# Mutating a minibinder against an IclR family transcriptional regulator

The target was an IclR family transcriptional regulator from Gammaproteobacteria.

Target sequence: NVSIRSIAHPYMKNLADYAGAAVALATRDRLNMIYLDVVQGKGNMTMRRQVGTYLPIHLSSMGRACLAAMPEDEREFLLNAIRNKHKEDWIKINRDLDKAFKDYQDFGYCFSIGEWHKDVNSVAVPLIHEQHGLLVFNCGGPSFIMNREKLEEDIAPRLLHMVNN

Starting minibinder: MTKEEIKKLIKEAKEFLERIREAQRKYENGEDKLYPGDEDYGIGLEFEEEIGENILARLQKELAQ

Predicted complex (target, then binder):
């Protein structure tokens, strides 16, 4: 974990500075995504609420990318668990996840465009690491900075390039 | 950026913070209709508030230069 954070951090900082937004590295713990590192652009500061912060797997681009990239057996198990926990909202959750899985298959990344909060947009790319397992990088922030067009046309390709190289 | 562009972004950042803080208030008071009682949603709101506050502070510093 320490090694991957150290290797990734400079690249995350470069993208965060370019985007003027936050770039994060996370892993999965049960039905949550846990931040391992968060970098905000245009400064040297690490955010106060960073490492150890939890986000639900079904609400964020990071969780969606994680589900999309994991083995089918594990994904189906987790989807059943999400359905059982969120029965009343399952139809919407399943529809949003199906869209994210198709985006991953087509492009290699997943979006969250105002889906958990109307003023927040993000894009995420998973990385399967032999030693650390399934990791996820994301770039996101307030929609007035990270609008849909910027995410789709500029940020997503850059994030994908960062993760694959 | 021009000073006018910076002023516009400051206005948008303040409006973003107002909306995120209202969502936090509704969540804390049990008034949230989308994710009632969801602690991870509440933590997510705090995370986004911090991002917005940092953006606003940076923009205000740029305007003053």

Nothing here was measured experimentally: all structures and binding effects are computational predictions.

## Helix 1 and its neighbours

The first variant was p.Ile20Arg/p.Gly44Tyr. In the parent, Ile20 on helix 1 rested against target His117, while Gly44 on helix 2 only grazed target Leu55 and Trp116. The pair was predicted to bind worse and was dropped. No reliable pose emerged, so neither the new contacts nor each mutation's share could be judged.

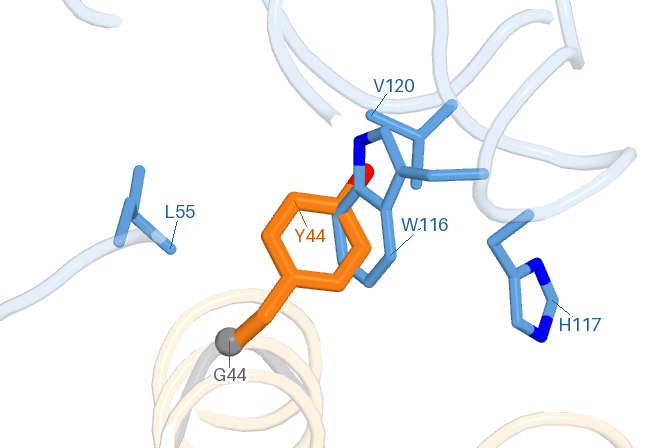
Close-up of p.Gly44Tyr laid onto the parent's pose, with the old side chain gray, the new one orange, and target Leu55, Trp116, His117 and Val120 blue. In every panel, a dashed line is a polar contact in that particular model; some don't hold up in repeat predictions, and the text doesn't count them.

Next came p.Phe16Tyr/p.Arg58Asn. Phe16 lay against target Asp119, Pro142 and Phe144, and Arg58, on helix 2, against target Lys42. Computed binding stayed about level, and the parent was retained. Tyr16 kept the same partners, probably because the ring was preserved. Asn58 touched target Lys42 and Met45 and hydrogen-bonded to the Lys42 backbone.

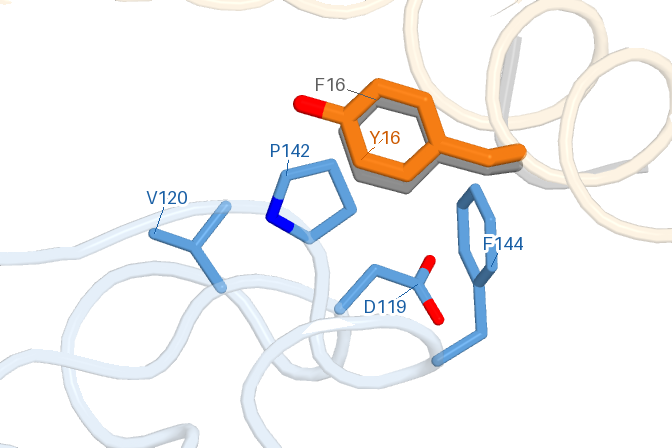
Close-up of p.Phe16Tyr with target Asp119, Val120, Pro142 and Phe144.

The mutation p.Arg19Leu replaced a helix 1 arginine that formed a salt bridge with target Asp119, though it also sat near the like charge of target Lys118. It was expected to reduce affinity greatly and was discarded. The complex could not be modelled with confidence. Leucine offers neither charge nor hydrogen bonds, so the salt bridge had probably outweighed any repulsion.

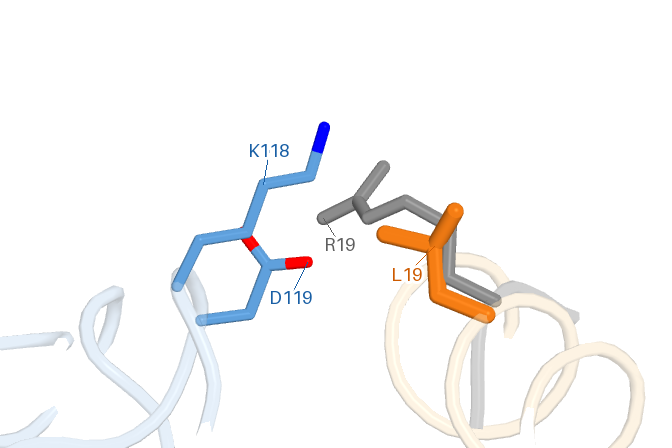
Close-up of p.Arg19Leu with target Lys118 and Asp119.

In p.Tyr27Asn, the mutated helix 1 residue had no consistent contact with the target. This variant came out ahead in the prediction and became the parent. Asn27 made no steady contact either, but binder Leu45 now reached target His117, Asn54 met target Met45, and Glu50 formed a salt bridge with target Arg48. The effect was presumably indirect; local contacts did not explain it.

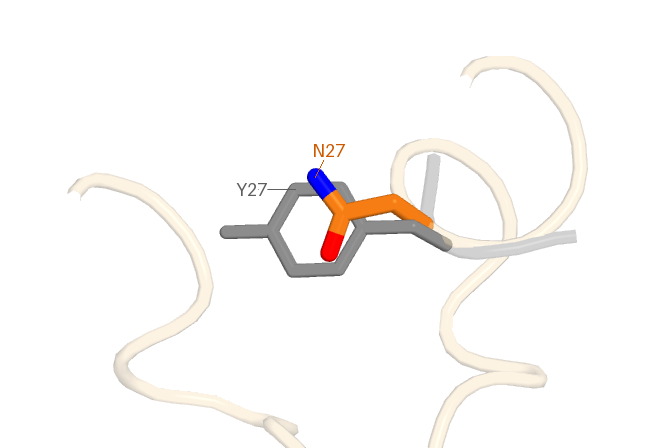
Close-up of p.Tyr27Asn, with no target residue near enough to be drawn.

With p.Ile20Val, the side chain resting on target His117 was shortened by one carbon. Computed binding went down, so isoleucine stayed. Val20 scarcely reached the histidine, and binder Glu50 lost its hold on target Arg48. The position seemed to need isoleucine's nonpolar reach.

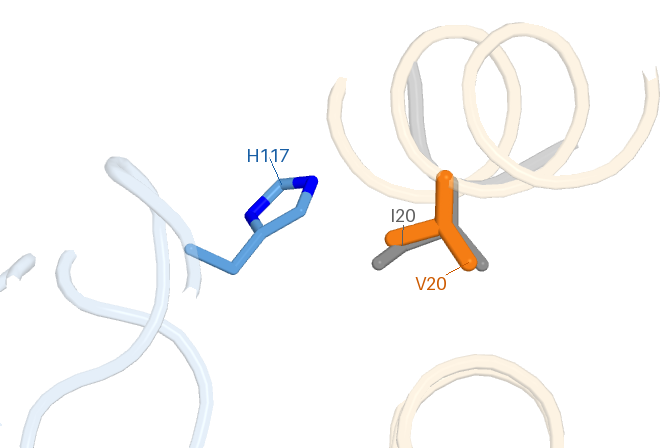
Close-up of p.Ile20Val with target His117.

The variant p.Arg19His altered the residue paired with target Asp119. It was predicted to diminish binding and was set aside. His19 hydrogen-bonded to target Lys118 and Asp119, but the salt bridge was gone, as were binder Glu50's contacts with target Arg48. Shorter and mostly neutral, histidine apparently replaced arginine only in part, although it fared better than leucine had.

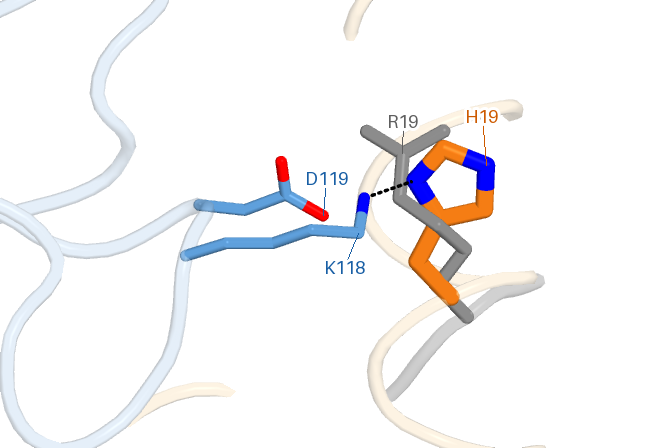
Close-up of p.Arg19His with target Lys118 and Asp119.

## Helix 2 and the loop before it

Two helix 2 glutamates changed in p.Glu48Phe/p.Glu50Ser. Glu48 had lain against target Trp116 and Val120. Glu50 had touched target Met47 and held target Arg48 by a salt bridge and a backbone hydrogen bond. The pair was expected to enhance affinity, and both mutations were carried forward. Phe48 kept the glutamate's partners and added target Gly141, while Ser50 hydrogen-bonded to target Gln40 and touched target Met45. An aromatic ring plausibly suited the greasy patch at Trp116 better than a carboxylate, but neither mutation was tested alone.

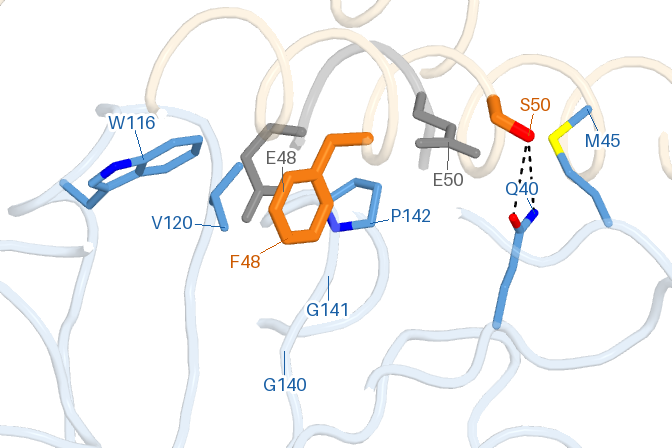
Close-up of p.Glu48Phe/p.Glu50Ser with target Gln40, Met45, Trp116, Val120 and Gly141.

In the binder's loop, p.Leu34Arg replaced a leucine that had no regular partner on the target. It was predicted to boost binding, giving a new parent. Arg34 hydrogen-bonded to the backbone of target Glu115 and Trp116, and neighbouring binder Tyr35 gained a bond to the Trp116 backbone. Arginine's length and hydrogen-bond donors likely let it reach carbonyl oxygens that leucine could not use.

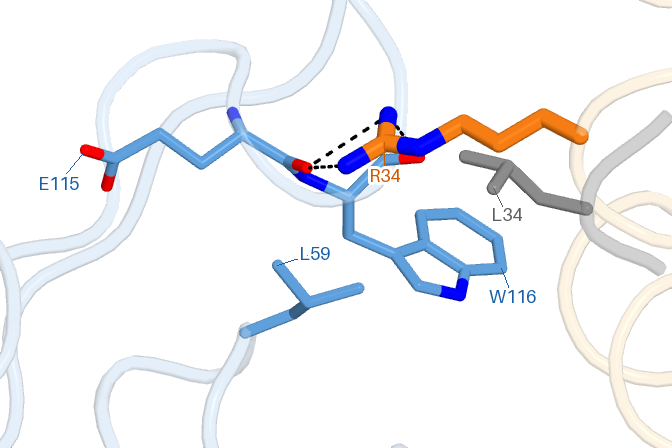
Close-up of p.Leu34Arg with target Leu59, Glu115 and Trp116.

The variant p.Tyr41Phe/p.Leu45Ile made two conservative changes in helix 2. Tyr41 leaned on target Trp116, and Leu45 only brushed target Trp116 and His117. It came out behind in the prediction and was not kept. Both new side chains packed against Trp116 and His117, so the contacts did not explain the loss. The missing hydroxyl may have mattered, or isoleucine's branching, which suits a helix less well.

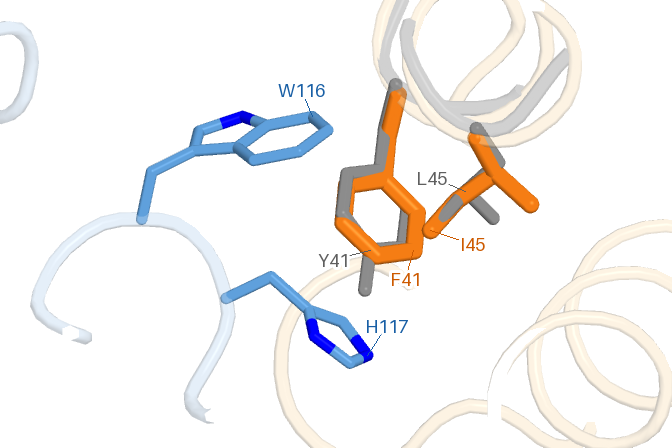
Close-up of p.Tyr41Phe/p.Leu45Ile with target Trp116 and His117.

On its own, p.Leu45Phe enlarged the residue that skimmed target Trp116 and His117. Computed binding fell, and leucine remained. Phe45 pressed against Trp116, but binder Tyr35 lost its hydrogen bond to that residue's backbone. As with isoleucine, closer contact brought no predicted benefit, and here it may have disturbed the loop's fit.

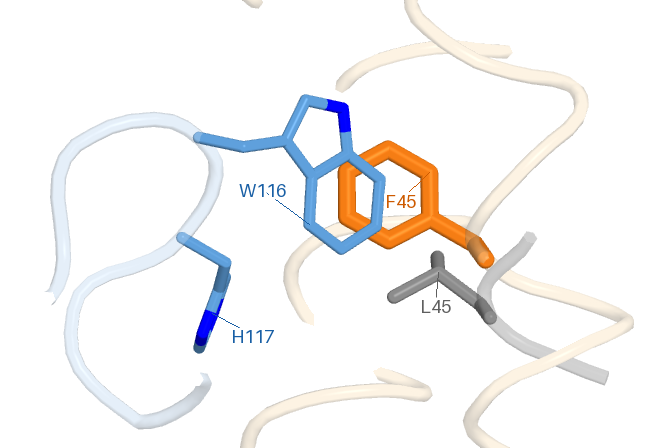
Close-up of p.Leu45Phe with target Trp116 and His117.

In p.Tyr41Arg/p.Arg58Met, the outgoing tyrosine had touched target Trp116, and the outgoing arginine had by now been hydrogen-bonded to the backbone of target Lys42. The variant was predicted to bind worse, leaving the parent in place. Arg41 bonded to the Trp116 backbone, but binder Tyr35 lost its own bond there, and Arg34 let go of target Glu115. Met58 had no steady partner. Arg41 may have competed with the loop, though the loss at position 58 could also have contributed.

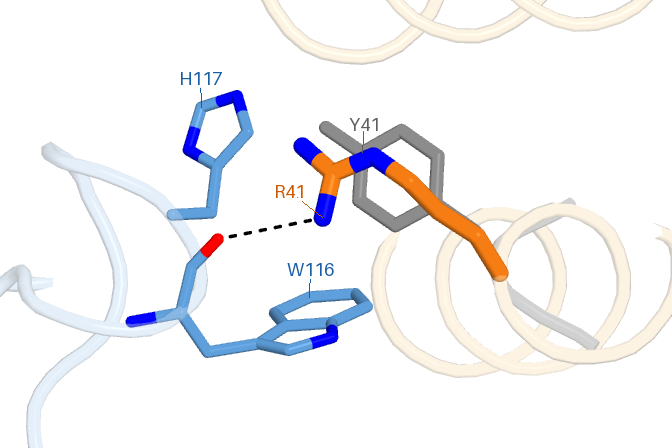
Close-up of p.Tyr41Arg with target Trp116 and His117.

## Around target Phe144 and Trp116

On helix 1, p.Glu12Gln removed the charge from a residue lying against target Phe144. The prediction was essentially unchanged, and Glu12 was retained. Gln12 made the same contact, suggesting that the side chain's shape mattered more than its charge.

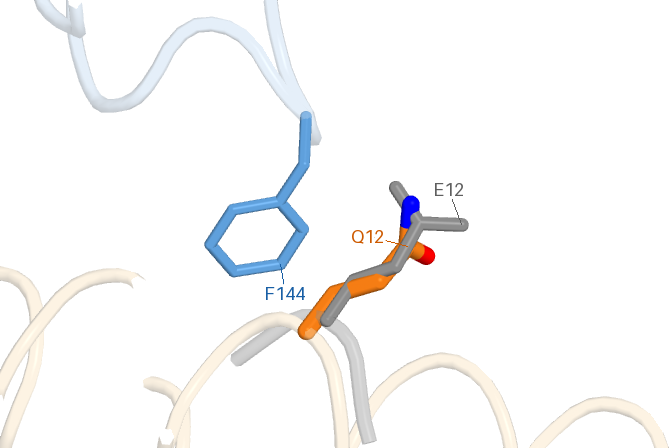
Close-up of p.Glu12Gln with target Phe144.

The variant p.Arg34His/p.Phe48Asp changed both the arginine bonded to the backbone of target Glu115 and Trp116 and the ring covering target Trp116, Val120 and Gly141. Computed binding went down sharply, and neither mutation was kept. His34 merely brushed target Asp89, and binder Tyr35 lost its backbone bond to Trp116. Asp48 hydrogen-bonded to Trp116 and still touched Val120. Loosening the loop while putting a charge on a nonpolar patch was probably costly on both counts.

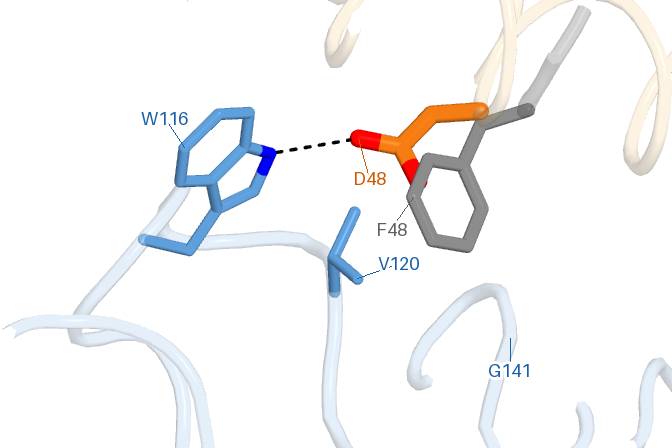
Close-up of p.Phe48Asp with target Trp116, Val120 and Gly141.

In p.Arg34His/p.Ile43Ser, the same backbone-binding arginine was replaced along with Ile43, a helix 2 residue resting on target Thr53. This combination was expected to reduce affinity and was dropped. Ser43 hydrogen-bonded to the backbone of target Tyr54, while His34 again missed Glu115 and Trp116. The decline was smaller than in the previous variant, hinting that Asp48 had been more damaging than Ser43.

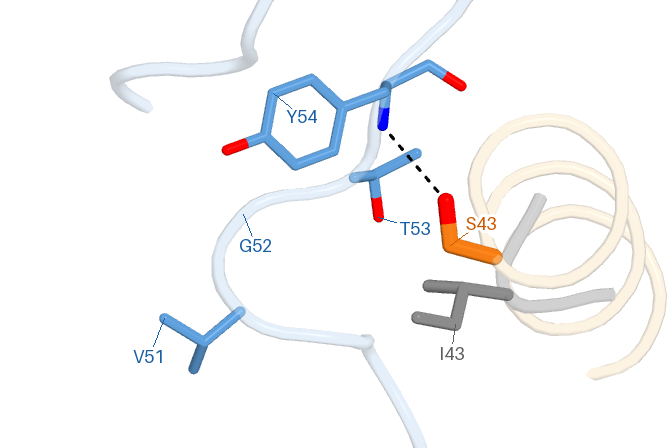
Close-up of p.Ile43Ser with target Val51, Gly52, Thr53 and Tyr54.

## The middle of helix 2

Two methionines entered with p.Gly44Met/p.Phe47Met. Gly44 had made only glancing contact with target Trp116, while Phe47 had sat against target Tyr35, Val38 and Met47. The variant was predicted to bind better and became the parent. Met44 reached target Tyr35, Gln50, Leu55 and Trp116, and the binder's Met47 met target Ala22, Val38, Met47 and Gln50. The flexible chains probably shared this largely nonpolar surface, filling space that glycine had left empty. Credit belonged to the pair, and the earlier Tyr44 variant was no clean comparison because it also carried Arg20.

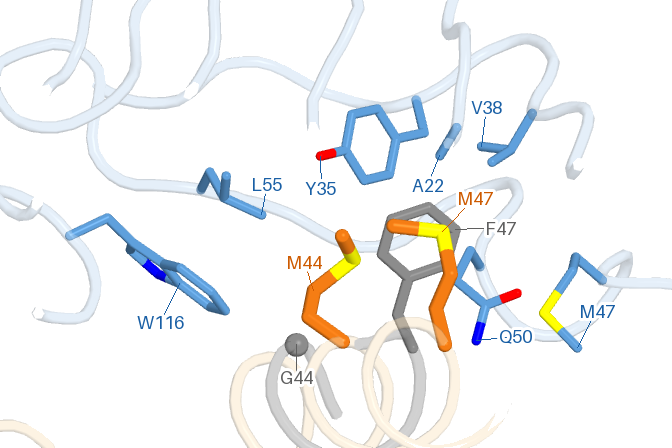
Close-up of p.Gly44Met/p.Phe47Met with target Ala22, Tyr35, Val38, Met47, Gln50, Leu55 and Trp116.

The variant p.Arg34Leu/p.Phe48Tyr took away the arginine holding the backbone of target Glu115 and Trp116, and added a hydroxyl to the ring on target Trp116, Val120 and Gly141. It came out behind in the prediction and was discarded. Leu34 again found no steady partner, whereas Tyr48 kept the phenylalanine's contacts. Since arginine had earlier beaten leucine in isolation, its loss was the likelier cause, though a cost from the hydroxyl could not be excluded.

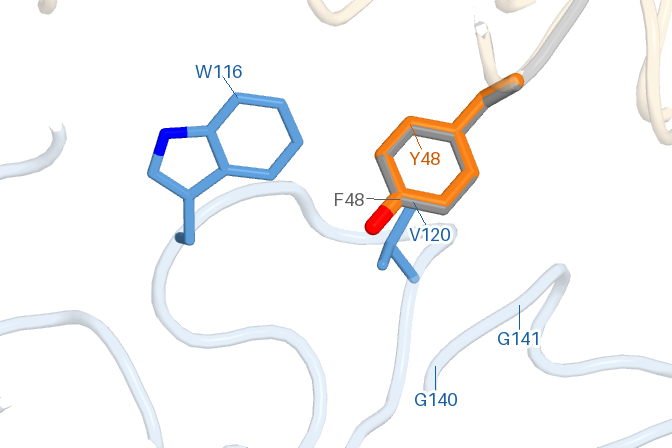
Close-up of p.Phe48Tyr with target Trp116, Val120, Gly140 and Gly141.

## The resulting interface

The best design was p.Tyr27Asn/p.Leu34Arg/p.Gly44Met/p.Phe47Met/p.Glu48Phe/p.Glu50Ser. It was predicted to bind far better than the starting minibinder, with a confidently modelled interface.

Final sequence: MTKEEIKKLIKEAKEFLERIREAQRKNENGEDKRYPGDEDYGIMLEMFESIGENILARLQKELAQ

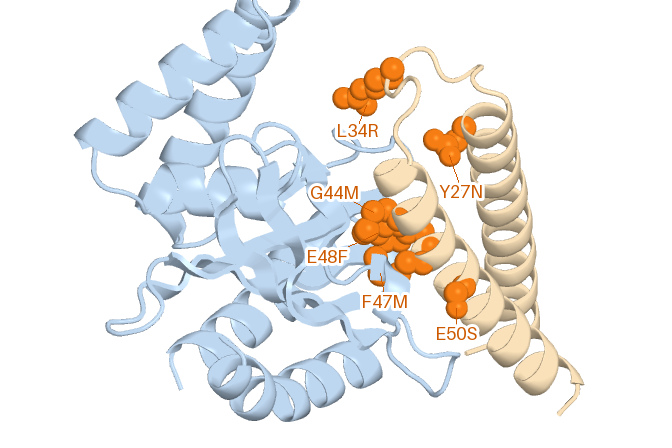
The whole final complex, with the target pale blue, the binder pale orange and the side chains that differ from the start as orange spheres.

## What this target wants from a binder

The predictions favored a nonpolar centre on helix 2. Binder Met44 and Met47 covered the surface around target Tyr35, Val38 and Leu55, while Phe48 lay on target Trp116 and Val120. Binder Ser50 added a hydrogen bond to target Gln40. Nearby, binder Phe16, Ile51 and Ile55 gathered around target Pro142, although the two isoleucines were never varied.

Around this centre, the predictions favored two arginines: Arg19 for a salt bridge with target Asp119, and Arg34 for hydrogen bonds to the backbone of target Glu115 and Trp116. They also preferred Asn27, away from the interface, and variants retaining Ile20, Tyr41 and Leu45. Binder position 12 tolerated glutamine, and Tyr16 and Asn58 were tolerated together.

The predictions argued against replacing either key arginine, shortening Ile20 or enlarging Leu45, and probably against a carboxylate at position 48. New contacts near target Trp116 did not guarantee a computed gain, particularly when the binder's loop lost its hydrogen bonds to the target backbone.